Mutations in a minibinder against bacterial anthranilate synthase

The target was a bacterial anthranilate synthase, possibly a single domain of it: MILLIDNYDSFTYNLAHALEALGAEVMVVRNDRIDADRAVAVGPTHLVISPGPGRPSEAGCTLDVVRRLAGRVPTLGVCLGHQAIVEAFGGDIGQARALVHGKASRIDHDGRGVFHGLPRPLEGGRYHSLAAVRVPEPLQVCATSEDGEVMAVRHRDLPVHGVQFHPESVLTPRGAQLVANFLGGRR

The starting design was a minibinder of 64 residues: MVTREEVIELLEHLIYTLERVGEIFKGIYEEAPKLSLEELKFRTKAQIKNVQIMLNYIESKLER

The predicted pose of the binder on its target:
């Protein structure tokens, strides 16, 4: 069972749908209806952190859940969730190079992990004003946009992945394959 | 079989997500003077499609 932390995002259920279409069982819980102790007690097989407004520190239980579970189970953070992973591992989140509200970007990536078998560049839908401005040593940058923004990170040793763009959006035509790579355990 | 609590949870989700979706369309509206007609149509249609996917998913949960 996948625990999906909902950060009050417009399209959390599009992300839940993408996971369920691949045969996963998904438990969607809002970031103010669970805490880290309860998230651990649920005993999920995977952790997924949704997009959402604001900063990771303002997203209810999100940082605490990431700190307790990320890397203990395969973990994917999307947009705000990606930023929460970066912050939880010691990085910094700040203003993105450009404000992007519902626009596709061409995203270069390394063809590994969640990007296995995906085209280079990948089209990715973006809906964000914040981004990783410093990626900490345990994480590596594995994708960038044409304007030089960090678009994805991966933990060097643990199955922890963050993507700044939205694989659940129609603006990301290959997003389903990215989600499939995550569930399949691609490194 | 969907439970009463599950339906209430889906309604709560609809309430807050539809408010957030309104903000997305407001953003497109505010950018509209800077966009070509083709770009404006494309962005609007993409978000309509995202909303359709979300609504279809919720409807399918109600029919369990």
């Amino acid at each position: 069972m996948i625990l999906l932390i909902d950060n009050y995002d417009s399209f959390t259920y599009n992300l839940a749908h993408a996971l369920e279409a691949l045969g996963a069982e998904v438990m969607v819980v809002r970031n103010d209806r669970i805490d880290a102790d309860r998230a651990v007690a649920v005993g999920p097989t995977h952790l997924v952190i949704s997009p959402g407004p604001g900063r990771p520190s303002e997203a209810g239980c999100t940082l605490d859940v990431v700190r307790r579970l990320a890397g203990r189970v395969p973990t994917l953070g999307v947009c705000l969730g990606h930023q929460a992973i970066v912050e939880a591992f010691g990085g910094d989140i700040g203003q993105a190079r450009a404000l992007v509200h519902g626009k596709a970007s061409r995203i270069d990536h390394d063809g590994r992990g969640v990007f296995h078998g995906l085209p280079r560049p990948l089209e990715g839908g973006r809906y964000h004003s914040l981004a990783a401005v410093r990626v900490p040593e345990p994480l590596q940058v594995c994708a960038t946009s044409e304007d030089g923004e960090v678009m994805a990170v991966r933990h060097r040793d643990l199955p922890v992945h963050g993507v700044q763009f939205h694989p659940e959006s129609v603006l990301t035509p290959r997003g389903a394959q990215l989600v499939a790579n995550f569930l399949g355990g691609r490194r | 079989m969907v439970t009463r609590e599950e339906v209430i949870e889906l309604l709560e989700h609809l309430i807050y997500t539809l408010e957030r979706v309104g903000e997305i369309f407001k953003g497109i509206y505010e950018e509209a003077p800077k966009l070509s007609l083709e770009e404006l149509k494309f962005r609007t249609k993409a978000q309509i499609k995202n909303v359709q996917i979300m609504l279809n998913y919720i409807e399918s949960k109600l029919e369990r």

In the starting model, the binder laid two helices across the target's S10, F11, Y13 and N14. The first helix also reached the target's D6, Y8, R30 and R33. The second ran from the target's K103, Y127 and S169 to L171 loop at one end to its H17 and E20 at the other.

All structures and effects described here were computed, not measured, and reflect how a predictive model rated the interface. Each variant was made from the baseline, meaning the best design up to that point, and compared with it.

1. Changing H to Q at position 13 and R to N at position 20 lowered the predicted affinity. On the binder's first helix, Q13 kept the histidine's contact with target Y13 and added hydrogen bonds to target D6 and R30. Binder N20 stayed against target S10 and bonded to the backbone of target Y8, but lost the arginine's contact with target P53. Polar groups must shed water to pair up, which may be why the extra bonds brought no net gain. Neither mutation could be blamed alone, and both were dropped.

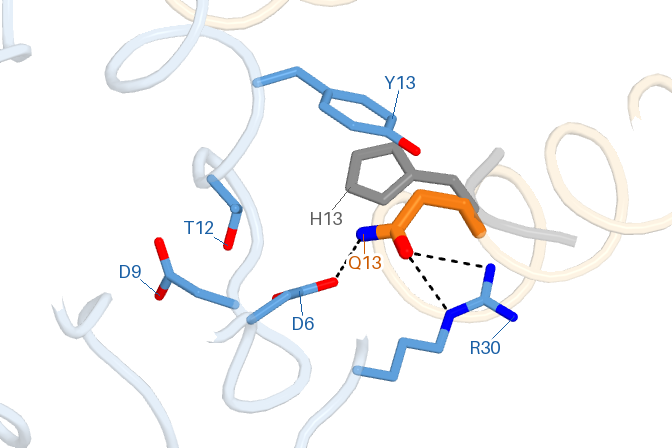
H to Q at position 13, with the old side chain in gray, the new one in orange, and target D6, D9, T12, Y13 and R30 in blue. Each close-up shows one of several predicted models, with close polar atoms joined by dashes; the text counts only contacts that most of the models share.

2. Q to E at position 47, together with I to V at position 58, had a positive predicted effect. Both sat on the second helix and kept their partners: binder E47 lay against target Y127 and hydrogen-bonded to it, while binder V58 rested on target Y13. Elsewhere, the backbone of binder M54 lost its bond to target N14. A carboxylate may accept the tyrosine's hydrogen bond better than an amide does, but the contacts did not explain the gain or show which mutation supplied it. Both entered the baseline.

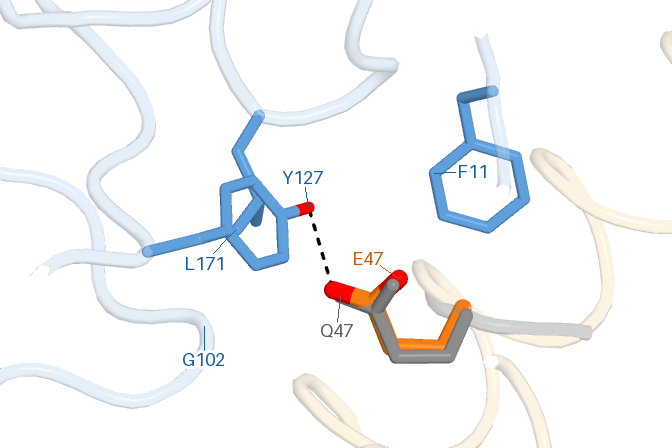
Q to E at position 47, shown with target F11, G102, Y127 and L171.

3. With R to K at position 20 and Y to E at position 57, predicted affinity was far lower. Binder Y57 had spread over Y13, A16, H17 and E20 of the target helix, hydrogen-bonding to E20. The glutamate still met target Y13 and bonded to target H17, but it covered less of the helix and put a negative charge beside target E20. Binder K20, meanwhile, gave up target P53 and only grazed target S10. Repulsion and lost aromatic packing were plausible causes, though the lysine may have contributed. The baseline stood.

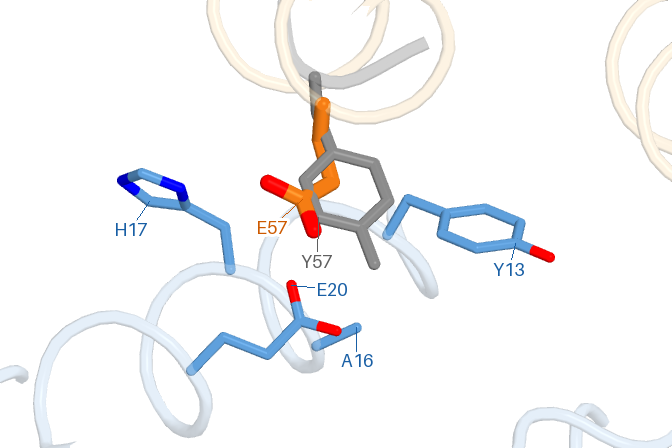
Y to E at position 57, beside target Y13, A16, H17 and E20.

4. H to M at position 13 left predicted affinity essentially unchanged. Methionine leaned on target Y13 as histidine had. Binder L10 lost its contact with that tyrosine, while binder I24 gained one with target Y127. Packing without the imidazole's polar atoms therefore seemed sufficient at position 13 in this baseline. The mutation was not kept.

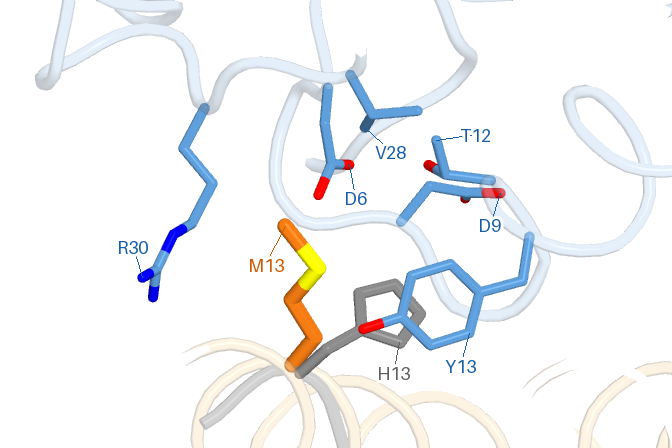
H to M at position 13, among target D6, D9, T12, Y13, V28 and R30.

5. The predicted effect of N to Y at position 50 was strongly negative. Binder N50, midway along the second helix, had nestled against target F11 and V170. Its side chain hydrogen-bonded to target Y127, S169 and the backbone of V170, and its own backbone bonded to target N14. The variant could not be placed reliably on the target, so its contacts were unknown. Most likely, a bulky ring could neither fit that space nor replace an amide that both donates and accepts hydrogen bonds. Asparagine stayed.

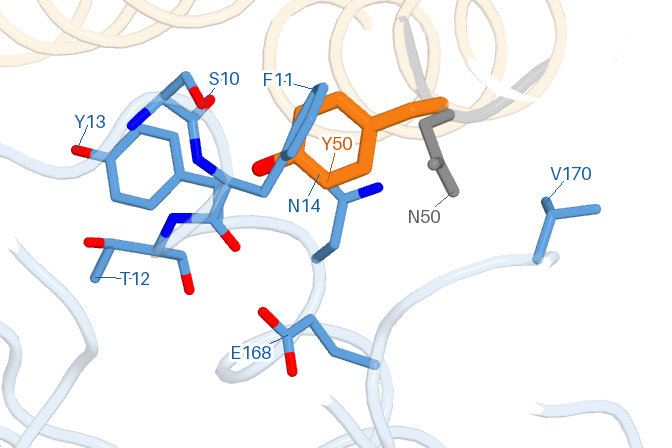
N to Y at position 50, laid onto the earlier design's pose, with target S10, F11, T12, Y13, N14, E168 and V170.

6. Pairing I to T at position 24 with M to Q at position 54 gave much lower predicted affinity. Binder I24 had touched target F11, whereas the smaller, polar threonine found no lasting partner. Binder Q54 engaged more than the loosely placed methionine had, meeting target Y13 and N14 and bonding to the backbone of target S10. Contacts also shifted around binder H13 and Y16, and binder E47 lost its packing against target Y127. Reduced hydrophobic cover around target F11 may have outweighed the new polar contacts, but the mutations were not tested separately. Both were discarded.

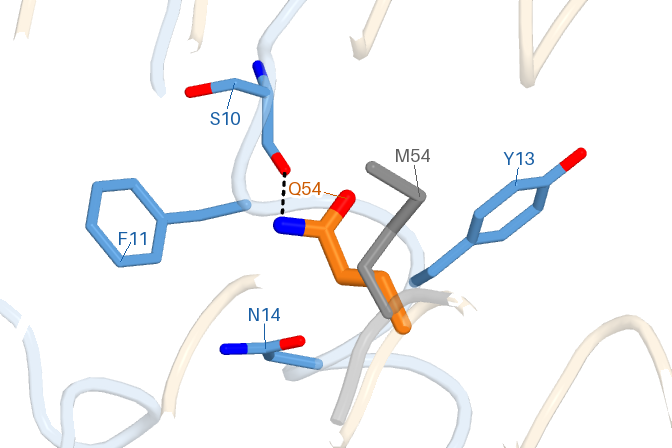
M to Q at position 54, near target S10, F11, Y13 and N14.

7. E to D at position 12 made no appreciable difference to predicted affinity. The shorter acid preserved the salt bridges to target R30 and R33, suggesting that either length could deliver the charge. Nearby, binder Y16 traded its hydrogen bond to target D6 for one to the backbone of target Y8 and came away from target R30. The baseline retained glutamate.

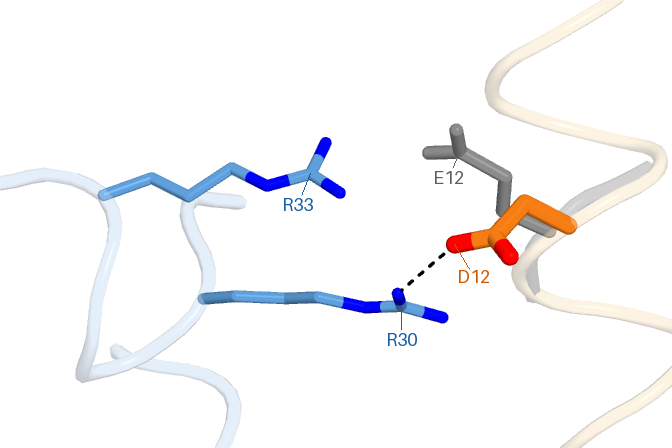
E to D at position 12, with target R30 and R33.

8. Predicted affinity was higher after V to W at position 21. On the first helix, valine had reached only target F11, while tryptophan covered both S10 and F11. Its neighbours adjusted: binder I24 moved from target F11 to Y127, binder V51 also left target F11, and binder Y16 exchanged target R30 for D9. The broad indole probably covered this patch better than the smaller aliphatic side chains had together. W21 was carried forward.

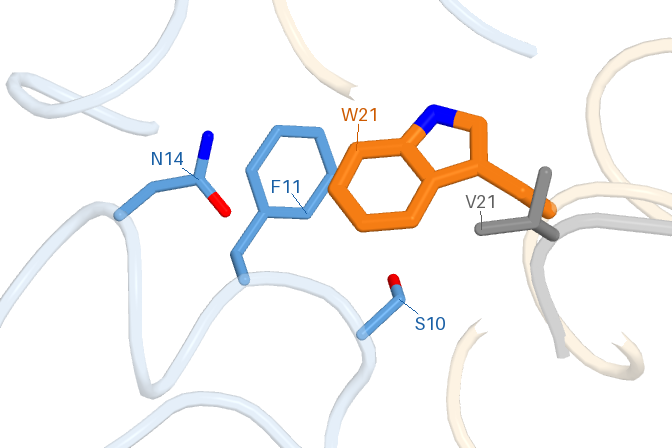
V to W at position 21, alongside target S10, F11 and N14.

9. A variant carrying N to S at position 50 and K to Y at position 61 had a large negative predicted effect. Binder S50 kept only the backbone bond to target N14, losing the asparagine's contacts with target F11, Y127, S169 and V170. Binder Y61 made no stable contact, although binder R64 took over the lysine's salt bridge to target E20. Binder I24 also slipped off target Y127. Since the salt bridge was replaced and the polar network was not, the likelier cause was that serine was too short. Neither mutation was kept.

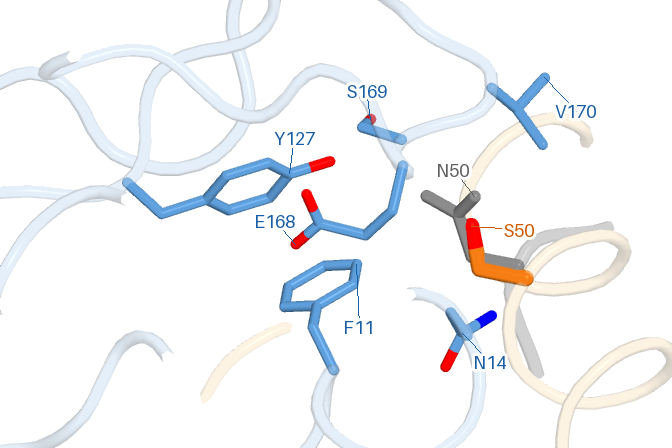
N to S at position 50, among target F11, N14, Y127, E168, S169 and V170.

10. R to M at position 20 combined with A to F at position 46 lowered predicted affinity sharply. Binder M20 touched target S10 as the arginine had, and binder F46 extended the alanine's contact with target L171 to include V170. The only contact lost was between binder I24 and target Y127, which hardly explained so large a fall. The ring may have crowded the target loop, or the arginine may have mattered more than its contacts implied, since all three variants replacing it had fared worse. Each, however, carried a second mutation. The baseline was unchanged.

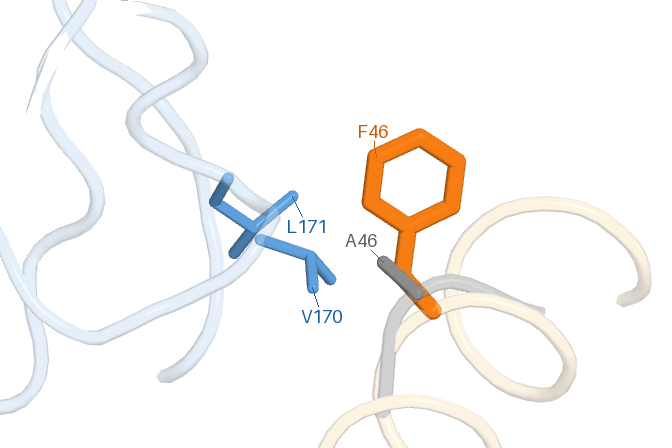
A to F at position 46, next to target V170 and L171.

11. G to A at position 27 was neutral in its predicted effect. The added methyl group on the first helix turned a glancing approach to target H101 into a real contact. Alanine also generally suits a helix better than glycine, yet neither feature yielded a clear benefit, and glycine remained.

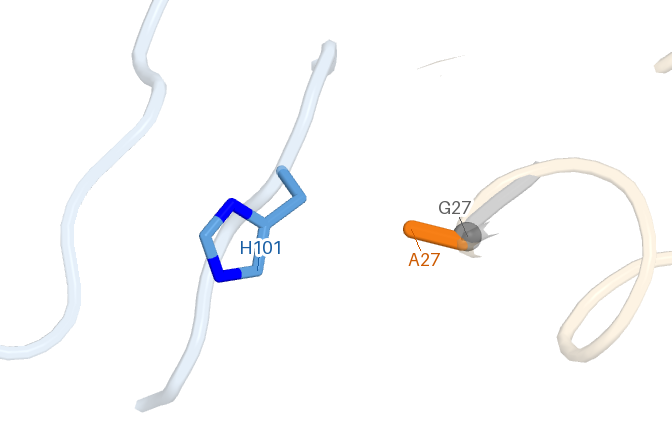
G to A at position 27, beside target H101.

12. After K to M at position 61, predicted affinity stayed about level. Near the end of the second helix, the lysine's salt bridge to target E20 gave way to a nonpolar contact with target Y13. Either the exchange was even or the bridge was worth little, as is common at exposed edges. This tolerance pointed further toward position 50 as the source of the loss in variant 9. Methionine was not adopted.

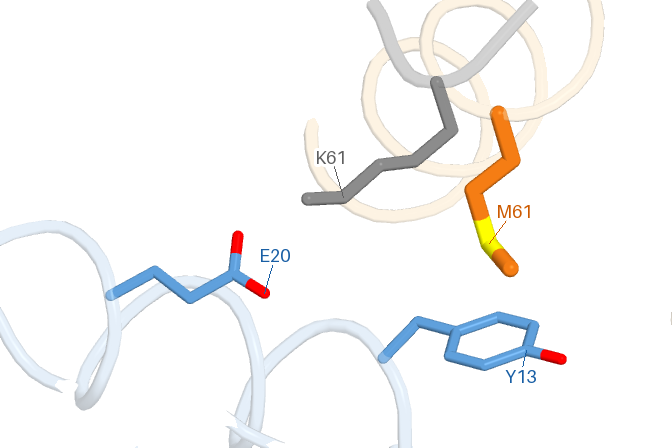
K to M at position 61, with target Y13 and E20.

13. T to G at position 17 raised the predicted affinity. Threonine had sat against target S10, which glycine scarcely reached. One helical turn away, however, binder H13 now settled against target S10 and hydrogen-bonded to its backbone. Removing a branched side chain may have let the first helix seat more closely, enough to offset glycine's usual cost in a helix. G17 joined the baseline.

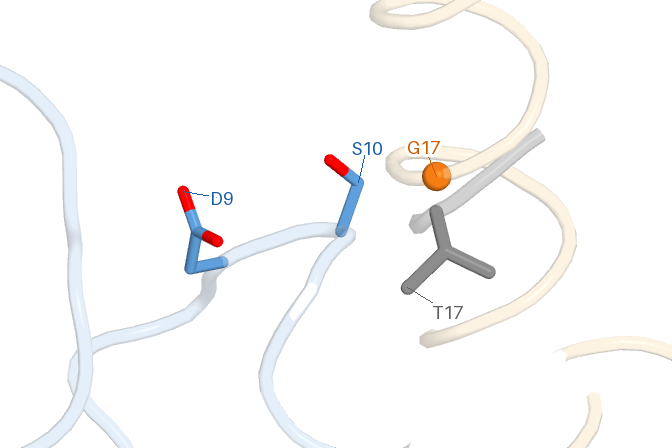
T to G at position 17, near target D9 and S10.

14. K to R at position 61 had a negligible predicted effect. Although still positively charged, arginine did not maintain the salt bridge to target E20 or find another regular partner. As with methionine, losing the bridge cost little, which suggested that this position carried little of the interface. Lysine was retained.

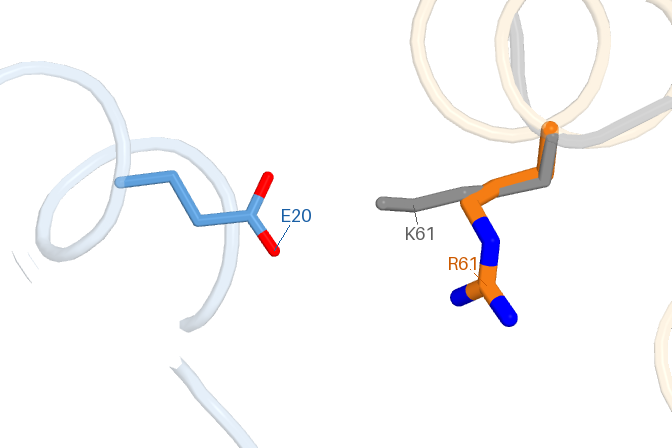
K to R at position 61, shown with target E20.

15. With E to W at position 47, predicted affinity was much lower. Tryptophan touched target F11 and G102 as well as Y127, but lost the glutamate's hydrogen bond to that tyrosine. Binder N50 also lost its bond to target Y127, binder I24 came off the same residue, and binder H13 lost its bond to the backbone of target S10. A salt bridge gained between binder E12 and target R33 did not compensate. The indole apparently disrupted the polar arrangement around target Y127, and the mutation was rejected.

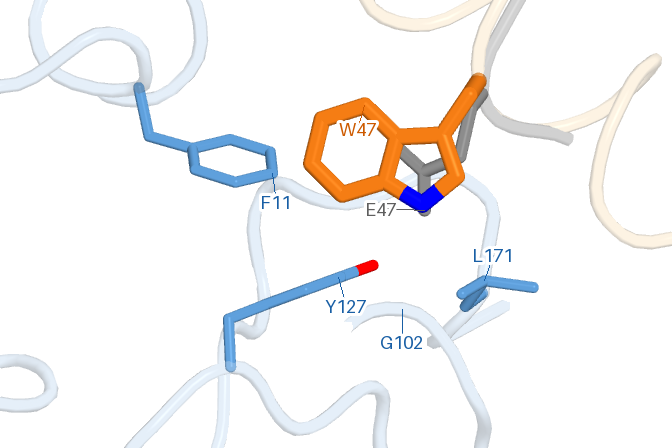
E to W at position 47, among target F11, G102, Y127 and L171.

The best design overall was variant 13: MVTREEVIELLEHLIYGLERWGEIFKGIYEEAPKLSLEELKFRTKAEIKNVQIMLNYVESKLER

It carried T to G at position 17, V to W at position 21, Q to E at position 47 and I to V at position 58. Its predicted affinity was far higher than that of the starting design, and its interface was modelled with confidence.

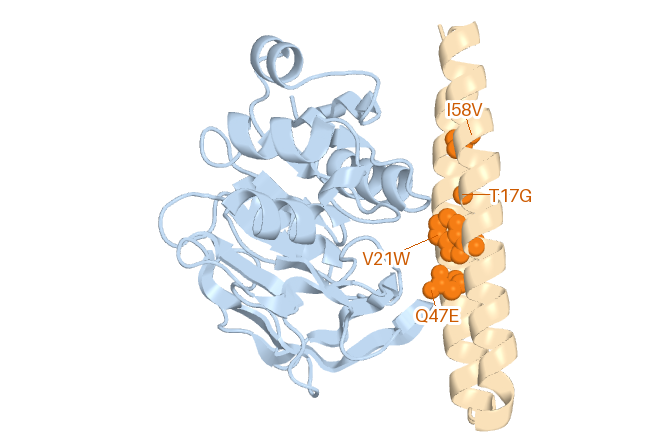
The whole final complex, with the target in pale blue, the binder in pale orange, and side chains that differ from the start as orange spheres.

Taken together, the predictions favored a compact polar centre flanked by aromatic packing. On the binder's second helix, that meant asparagine at 50 to bond with the target's Y127, S169 and V170, a modestly sized hydrogen-bond acceptor such as glutamate at 47, and tyrosine at 57 lying along the target helix. On the first helix, they favored a large aromatic at 21 over target S10 and F11, with glycine at 17 leaving room beside S10. Either acid served at 12 opposite the target's arginines, and the single mutations tried at 13, 27 and 61 were tolerated. The clearest thing to avoid was a bulky ring at 47 or 50. On the less certain evidence of paired mutations, the predictions also disfavored a shorter side chain at 50, an acid at 57 beside target E20, polar residues at 24 and 54, a large residue at 46, and replacing the arginine at 20.